# Fitting a minibinder to a nonpolar patch with charged edges

How do you cover a patch of small, greasy side chains when arginines, lysines and carboxylates crowd its borders? Burying nonpolar surface generally helps proteins associate, but burying an unpartnered charge is costly. That is the problem posed by a largely helical site on a 2'-5' RNA ligase family protein from Halobaculum.

Target sequence: MYSLNIPVPPVAKRIAADLAPELVPFRTVRKRPTIVVKRFGDAEPPDRLREQLRPTLAGVRPFEARVTGVDTFDNPPNGDSPVVYLAVEGEGLRDVHERVVRDFGAVEGLEGGEYDPHVTLARGVGTDRDAVEDALDRLRERDFGDVSWTVTELGIWTREYREFATRFPLR

Starting minibinder, 79 residues: HLTPEETERKKQELYDAAVKFIMSKRPGVDEEVLRNVLTVIPEGGISPREMARNIRQLLRVLGINPDDFGPTELDILNR

Computed backbone of the complex, before any changes:
């Protein structure tokens, strides 16, 4: 499974670490958070995706992104629910997403107008739904202030190894 | 003045002690989730004291009195 992703910056990793104790009631906790820009599945190997993405990403310049708060997907199209995440915003991020969707097509329900950029923290109910709901109430009330950064690179993310296979510096 | 090796040893000791303690008090907690929560570490790492603080917060979320773990925590930190 491959996707085009943004590396999570140190400031956002600090937020995830500070929130981590609240995540224990969930079924799964994300160890290596990242931000998905576009999903590709298994149709092409990374070297092919790199060649296909190069013209699509040509001329993309660095852009700002920011964490806006903690939120949830209560009814995700796939996998366990709820998903708790850091909401991310950025006009340049949405522009890159739309650029790649134009060339590669959109995953229905997840991409295009449905695209909500985010950093997944945890998902699913462990053994106690009330514990999850209590944790979510505390998580939603956390205040991080304005947390922003400049995105200077993208990369092809490999889900199997949870690492970047290739990178695209933005100039 | 801890060396990098001593710092990592203290953190590993805290980690191991915390997992063992929590599993003894809450056997229904998924061990993989517990280990993932305890290893969400910011870039640049964390100190043993920061790790101990995170463990205490985790115990509060689980409804466990953090002072029941405190003697082990203090022993590790004060070496």
């Amino acid at each position: 499974m491959y996707s085009l992703n943004i590396p999570v910056p140190p400031v956002a990793k600090r937020i995830a670490a500070d929130l981590a104790p609240e995540l224990v009631p969930f079924r799964t906790v994300r160890k290596r958070p990242t931000i998905v820009v576009k999903r590709f599945g298994d149709a092409e190997p990374p070297d092919r995706l790199r060649e296909q993405l190069r013209p699509t990403l040509a001329g993309v310049r660095p852009f700002e992104a920011r964490v806006t708060g903690v939120d949830t997907f209560d009814n995700p199209p796939n996998g366990d629910s709820p998903v708790v995440y850091l909401a991310v915003e950025g006009e340049g991020l949405r522009d890159v997403h739309e650029r790649v969707v134009r060339d590669f097509g959109a995953v229905e329900g997840l991409e295009g107008g449905e695209y909500d950029p985010h950093v997944t923290l945890a998902r699913g109910v462990g053994t106690d739904r009330d514990a999850v709901e209590d944790a979510l109430d505390r998580l939603r009330e956390r205040d991080f202030g304005d947390v922003s950064w400049t995105v200077t690179e993208l990369g092809i993310w490999t889900r199997e190894y949870r690492e970047f296979a290739t990178r695209f510096p933005l100039r | 003045h801890l060396t990098p090796e001593e710092t990592e040893r203290k953190k590993q000791e805290l980690y191991d002690a915390a997992v063992k303690f929590i599993m003894s008090k809450r056997p229904g907690v998924d061990e993989e989730v517990l280990r993932n929560v305890l290893t969400v570490i910011p870039e640049g790492g964390i100190s043993p004291r920061e790790m101990a603080r995170n463990i205490r917060q985790l115990l509060r979320v689980l409804g466990i009195n953090p002072d029941d773990f405190g003697p082990t925590e203090l022993d590790i930190l004060n070496r």

Nothing here is measured: structures and binding outcomes alike are computed. Each step mutates the best design so far, called the template. Residues belong to the binder unless identified as the target's.

## Helix 2 and its neighbours

Step 1 changes threonine 39 to valine and glutamine 57 to glutamate. With these mutations, the binder is predicted to bind about equally well. Val39 rests against target Lys31, which threonine only grazes, but Glu57 gives up glutamine's contact with target Pro21. Pro42 and Glu43 also lose packing. The template stays.

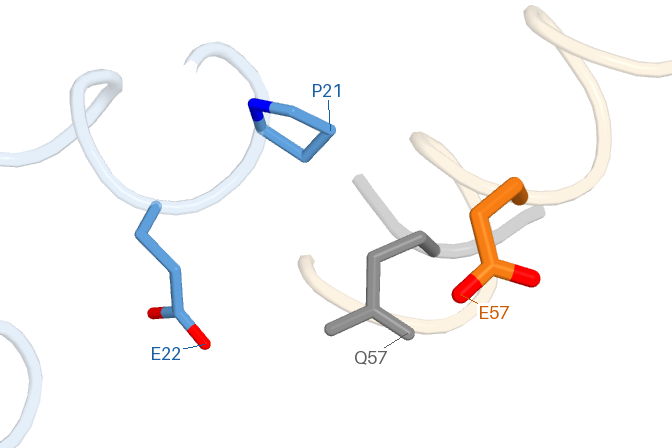
Glutamine 57 to glutamate near target Pro21 and Glu22, with the old side chain gray, the new one orange and target residues blue. Only one of the repeated predictions is pictured each time, with dashes for its possible hydrogen bonds; the text goes by what most predictions agree on, which may be fewer bonds.

Step 2 changes valine 40 to methionine and proline 71 to aspartate, and the modelled complex is tighter. Methionine keeps valine's contacts with target Ala16, Ala17 and Ala20 and also reaches Leu23. Val33 gains packing, while salt bridges to target Lys13 and Arg14 disappear. Position 71 has no steady contact, but neither mutation can be credited alone. Both enter the template.

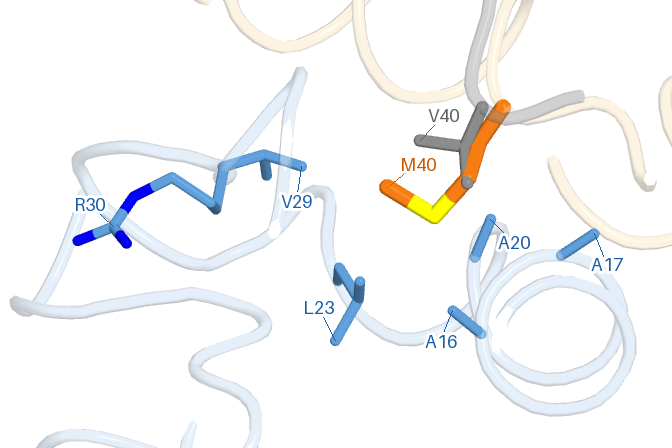
Valine 40 to methionine among target Ala16, Ala17, Ala20 and Leu23.

Step 3, asparagine 36 to arginine with glutamate 43 to lysine, is predicted to reduce affinity sharply. Asn36 hydrogen-bonds to the backbone of target Val29 and lies against Lys31, while Glu43 touches target Pro10. The variant cannot be placed reliably and is dropped. Losing that hydrogen bond, or adding positive charge near the target's lysines, could be responsible.

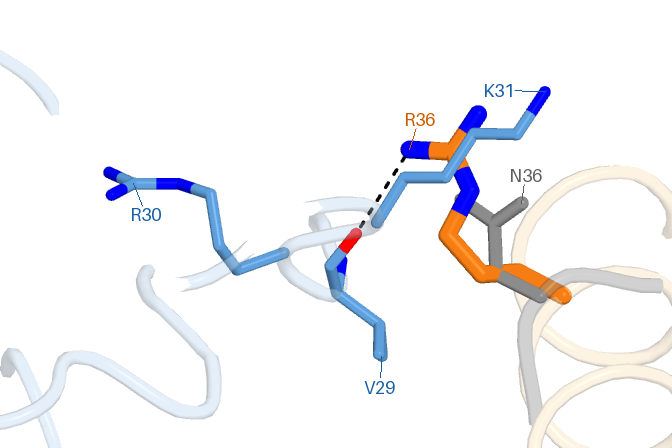
Asparagine 36 to arginine beside target Val29, Arg30 and Lys31.

Carrying step 4's asparagine 36 to serine and valine 37 to tryptophan, the binder is expected to be far weaker. In the template, which is retained, Val37 nestles among target Ala20, Leu23, Val24 and Val29. No dependable binding arrangement emerges for the variant. Tryptophan may overfill that space, and serine may be too short for asparagine's hydrogen bond.

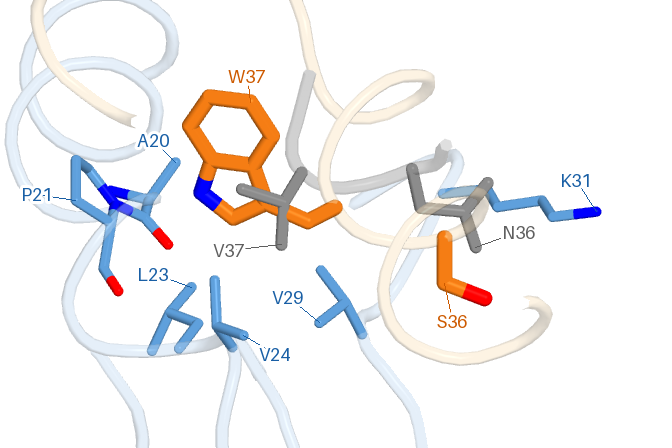
Valine 37 to tryptophan and asparagine 36 to serine, with target Ala20, Leu23, Val24, Val29 and Lys31.

## Around the target's Pro21 and Val24

Step 5, valine 61 to leucine with leucine 62 to tyrosine, is classed by the prediction as strongly affinity-reducing. Val61 touches target Pro25, and Leu62 touches target Val24. Both replacements are larger, so crowding is plausible, but the variant's position is too uncertain to show it. Neither is kept.

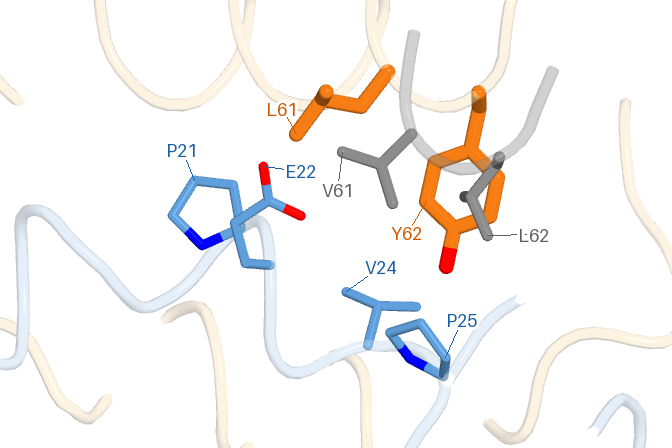
Valine 61 to leucine and leucine 62 to tyrosine, near target Pro21, Glu22, Val24 and Pro25.

Step 6 changes valine 33 to alanine and leucine 62 to phenylalanine, giving a variant predicted to associate far less readily. Val33 covers target Val24, Thr28 and Val29, so both mutations alter the packing around that same Val24. With no trustworthy structure, this discarded pair does not reveal which matters.

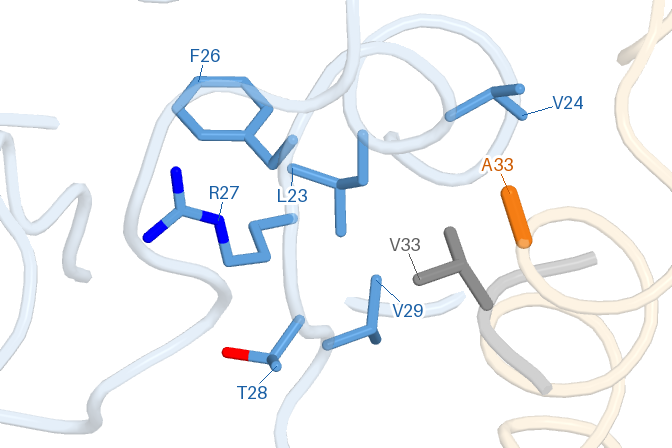
Valine 33 to alanine facing target Val24, Thr28 and Val29.

If leucine 62 to phenylalanine is made alone, as in step 7, predicted binding is again far worse. The binder finds no convincing placement, and the template stands. This mutation suffices to explain step 6, leaving Ala33's effect unknown. The spot beside target Val24 seems to suit branched leucine better than a rigid aromatic ring.

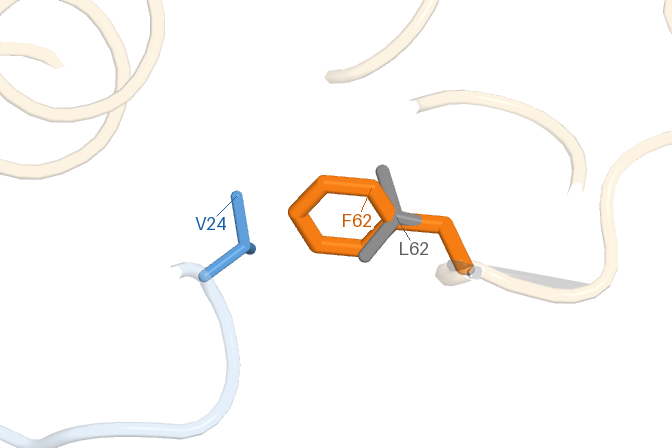
Leucine 62 to phenylalanine beside target Val24, with the variant laid onto the template's pose.

Step 8 changes asparagine 54 to phenylalanine, and the computed complex is less tight. Asparagine only brushes target Pro21, whereas the ring presses on both Ala20 and Pro21. However, Leu58 loses target Val24 and Glu43 loses target Pro10, suggesting that the extra bulk shifts the wider fit. Asn54 stays.

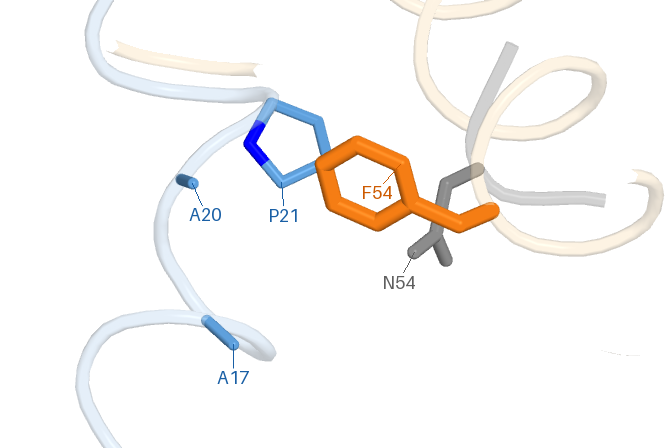
Asparagine 54 to phenylalanine near target Ala17, Ala20 and Pro21.

## The alanine patch and its borders

Step 9, glutamate 8 to arginine with methionine 40 to valine, is predicted to enhance affinity. Val40 keeps target Ala16 and Ala20, trading Ala17 and Leu23 for Lys31. Thr39 and Ile41 gain packing, Val33 and Pro42 lose some, and Glu50 recovers its salt bridge to target Arg14. Both mutations carry forward. The template now differs from the start only at positions 8 and 71, neither in steady contact with the target, so the net benefit appears indirect.

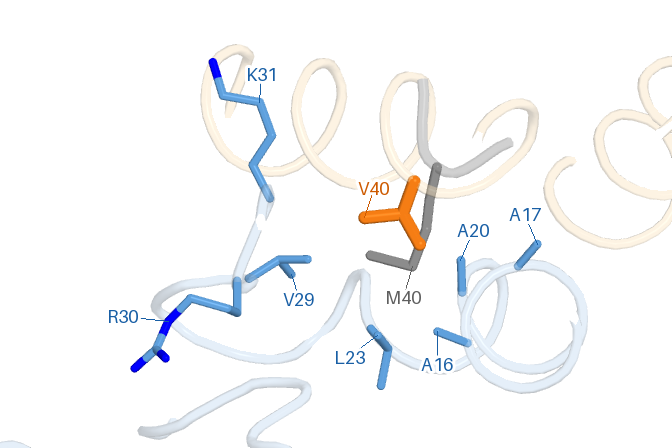
Methionine 40 to valine among target Ala16, Ala17, Ala20, Leu23 and Lys31.

With step 10's glutamate 43 to aspartate and glutamate 50 to glutamine, the binder is expected to be weaker. Either acid at 43 merely skims target Lys13. Neutral Gln50 loses the salt bridge to target Arg14, a plausible cause, and Val40 slips off target Lys31. The template is unchanged.

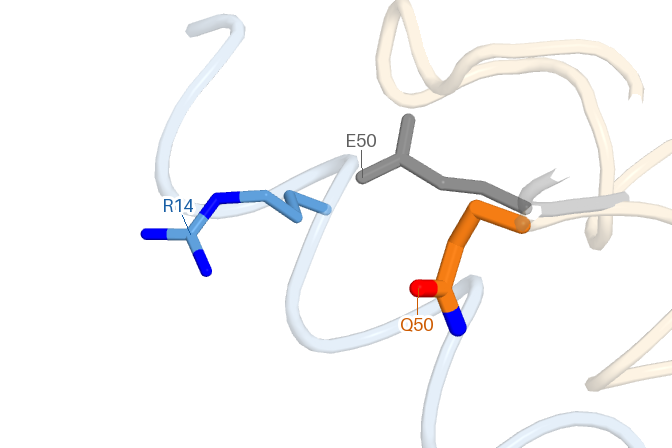
Glutamate 50 to glutamine opposite target Arg14.

Step 11, valine 61 to tryptophan, is computed to be strongly affinity-reducing. In this template, valine only lightly touches target Pro21, Glu22 and Val24. The variant has no reliable docked structure and is set aside. Light contact apparently does not mean there is room for an indole ring.

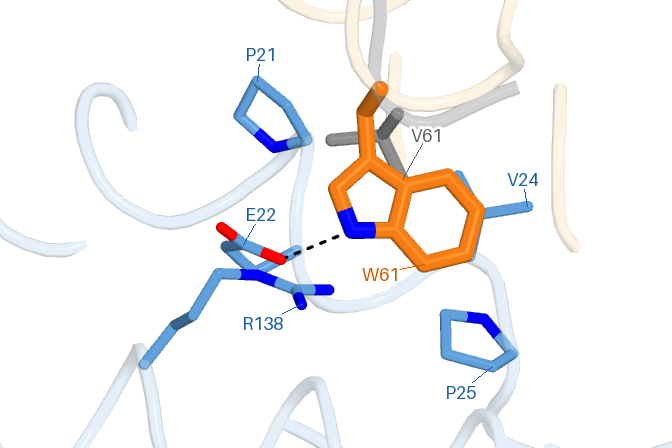
Valine 61 to tryptophan near target Pro21, Glu22, Val24, Pro25 and Arg138.

Step 12 changes arginine 49 to aspartate and asparagine 54 to histidine, and the modelled partners associate less readily. Position 49 makes no steady contact either way. His54 leans on target Ala17 but lacks asparagine's hydrogen bond to its backbone, and Val40 loses target Lys31. Together with step 8, this hints that a small amide suits position 54 better than a ring. Neither mutation is adopted.

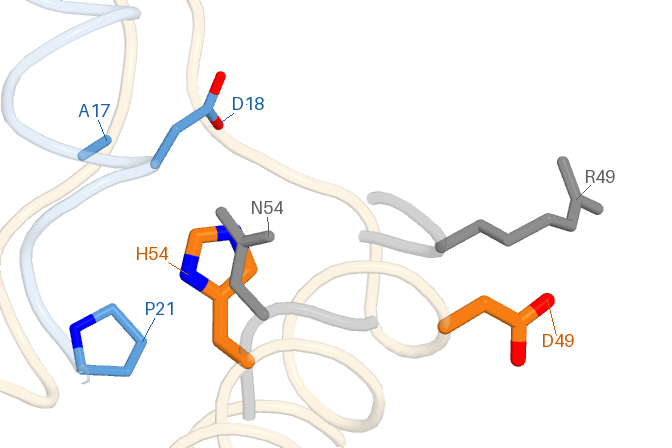
Asparagine 54 to histidine and arginine 49 to aspartate, with target Ala17, Asp18 and Pro21.

## The loop and the tip of helix 2

If isoleucine 46 is changed to aspartate, as in step 13, predicted binding is worse. Aspartate forms a salt bridge with target Arg14, which isoleucine hardly reaches. The new ion pair may not repay the cost of stripping water from its charges, or isoleucine may help shape the loop. Ile46 remains.

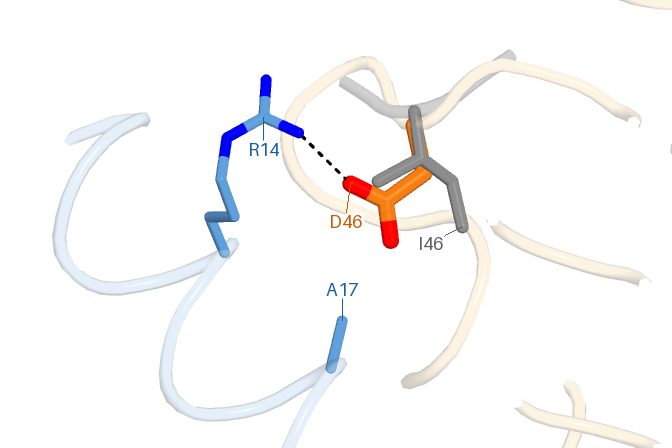
Isoleucine 46 to aspartate beside target Arg14 and Ala17.

Step 14 changes proline 42 to lysine, and the predicted complex is far tighter. Neither residue holds a steady target contact, although Asn54 gains a hydrogen bond to target Asp18. Proline restricts the backbone and lacks an amide hydrogen, so replacing it may let helix 2 settle more favorably. Lys42 joins the template.

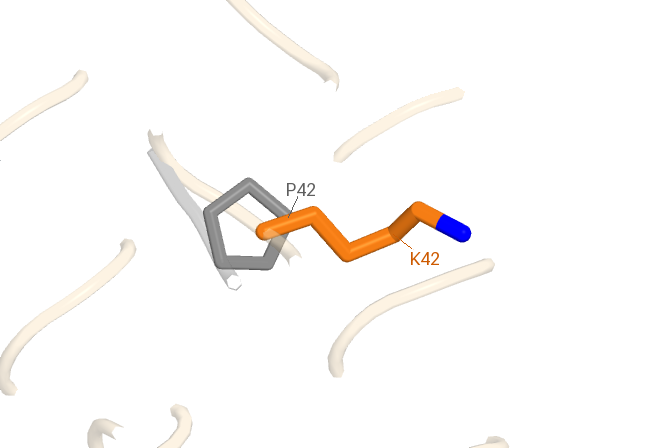
Proline 42 to lysine, with no target residue close enough to draw.

## Across helices 2 and 3

Step 15, isoleucine 41 to methionine, is predicted to be roughly affinity-neutral. Both side chains cover target Ala20 and Pro21, apparently doing the same nonpolar job. The Gly45 backbone gains a hydrogen bond to target Arg14 and Ile46 meets target Ala17, while Val61 loses target Pro21. The template keeps isoleucine.

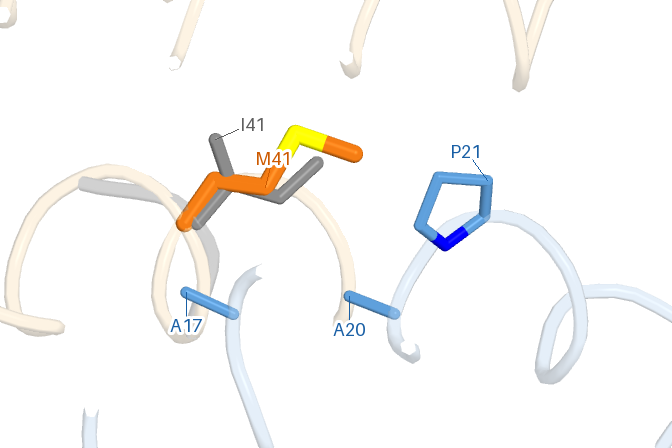
Isoleucine 41 to methionine near target Ala17, Ala20 and Pro21.

Carrying step 16's valine 40 to phenylalanine and leucine 58 to alanine, the binder is expected to be about as strong as the template. Phe40 keeps target Ala16 and Ala20, leaves Lys31, and reaches Leu23, Val29, Arg30, Pro33 and Leu121. Ala58 still touches target Pro21, but Asn54 loses its bond to target Asp18. Gains and losses may cancel, and neither mutation is kept.

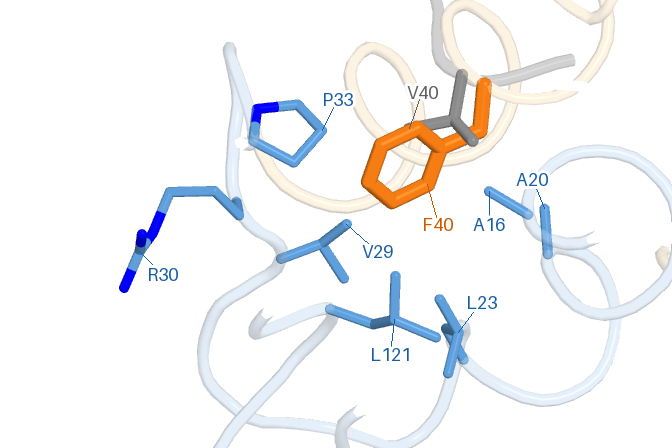
Valine 40 to phenylalanine among target Ala16, Ala20, Leu23, Val29, Pro33 and Leu121.

Step 17, glutamate 43 to aspartate, is classed as about neutral for predicted affinity. Glu43 now forms a salt bridge with target Arg32, whereas the shorter aspartate just grazes target Lys13. That bridge seems dispensable, though Glu43 stays. The result also points toward Gln50 as the liability in step 10, albeit on a different template.

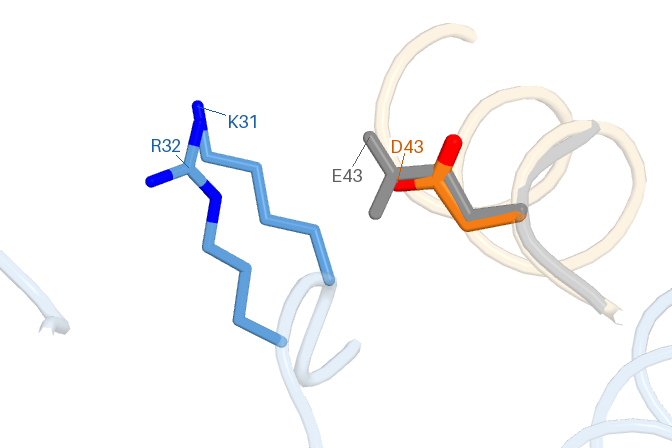
Glutamate 43 to aspartate near target Lys31 and Arg32.

Step 18 changes glutamine 57 to serine and valine 61 to isoleucine, and the variant is predicted to associate about as readily. Both positions keep touching target Pro21, and Ile61 adds target Glu22. Isoleucine shares valine's branching near the backbone, which may explain why it is tolerated. The template stands.

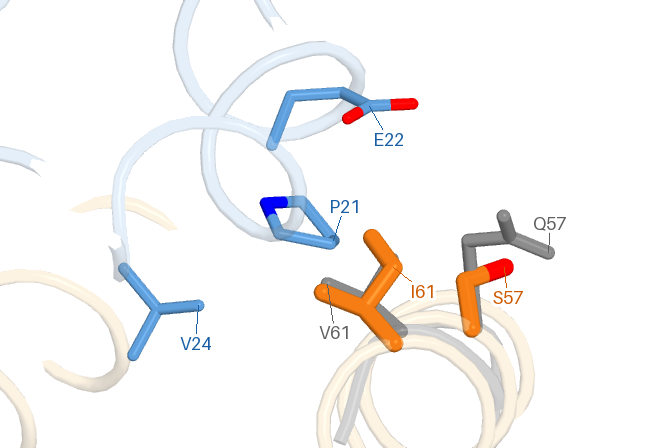
Valine 61 to isoleucine and glutamine 57 to serine, with target Pro21, Glu22 and Val24.

## What this target wants

The best design comes from step 14 and is predicted to bind far better than the start. It carries glutamate 8 to arginine, proline 42 to lysine and proline 71 to aspartate, none in steady contact with the target.

Final sequence: HLTPEETRRKKQELYDAAVKFIMSKRPGVDEEVLRNVLTVIKEGGISPREMARNIRQLLRVLGINPDDFGDTELDILNR

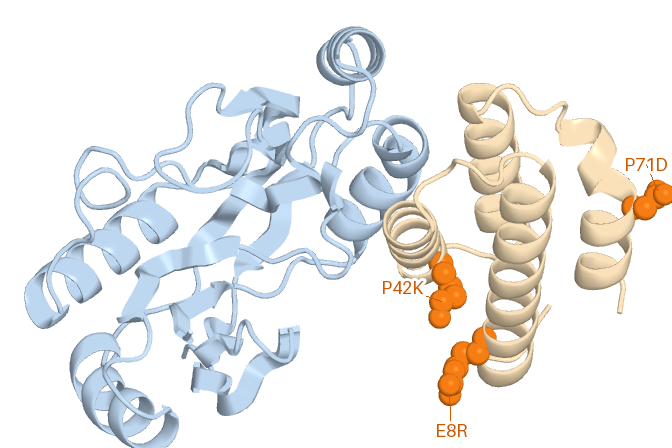
The final complex, with the target pale blue, the binder pale orange and side chains that differ from the start as orange spheres.

The predictions favor a mostly aliphatic face. On helix 2, Val33, Val37, Val40 and Ile41 cover the target's nonpolar patch between Ala16 and Val29. On helix 3, Leu58 and Val61 meet target Pro21, and Leu62 meets target Val24. Small amides are favored alongside them: Asn36 bonds to the backbone of target Val29, and Asn54 to target Asp18 and the Ala17 backbone. Near target Arg14, the favored design keeps Gly44, Ile46 and an acid at 50, although Glu50's salt bridge is absent from the final model. At 42, lysine is clearly preferred to proline.

Positions 40, 41, 43 and 57 tolerate some variation. The predictions argue against aromatic rings at 54, 61 and 62, and against aspartate at 46. Less certainly, because those mutations come in pairs, they also discourage replacing Asn36 or putting tryptophan at 37. On this surface, an extra contact or salt bridge is no guarantee of better predicted binding.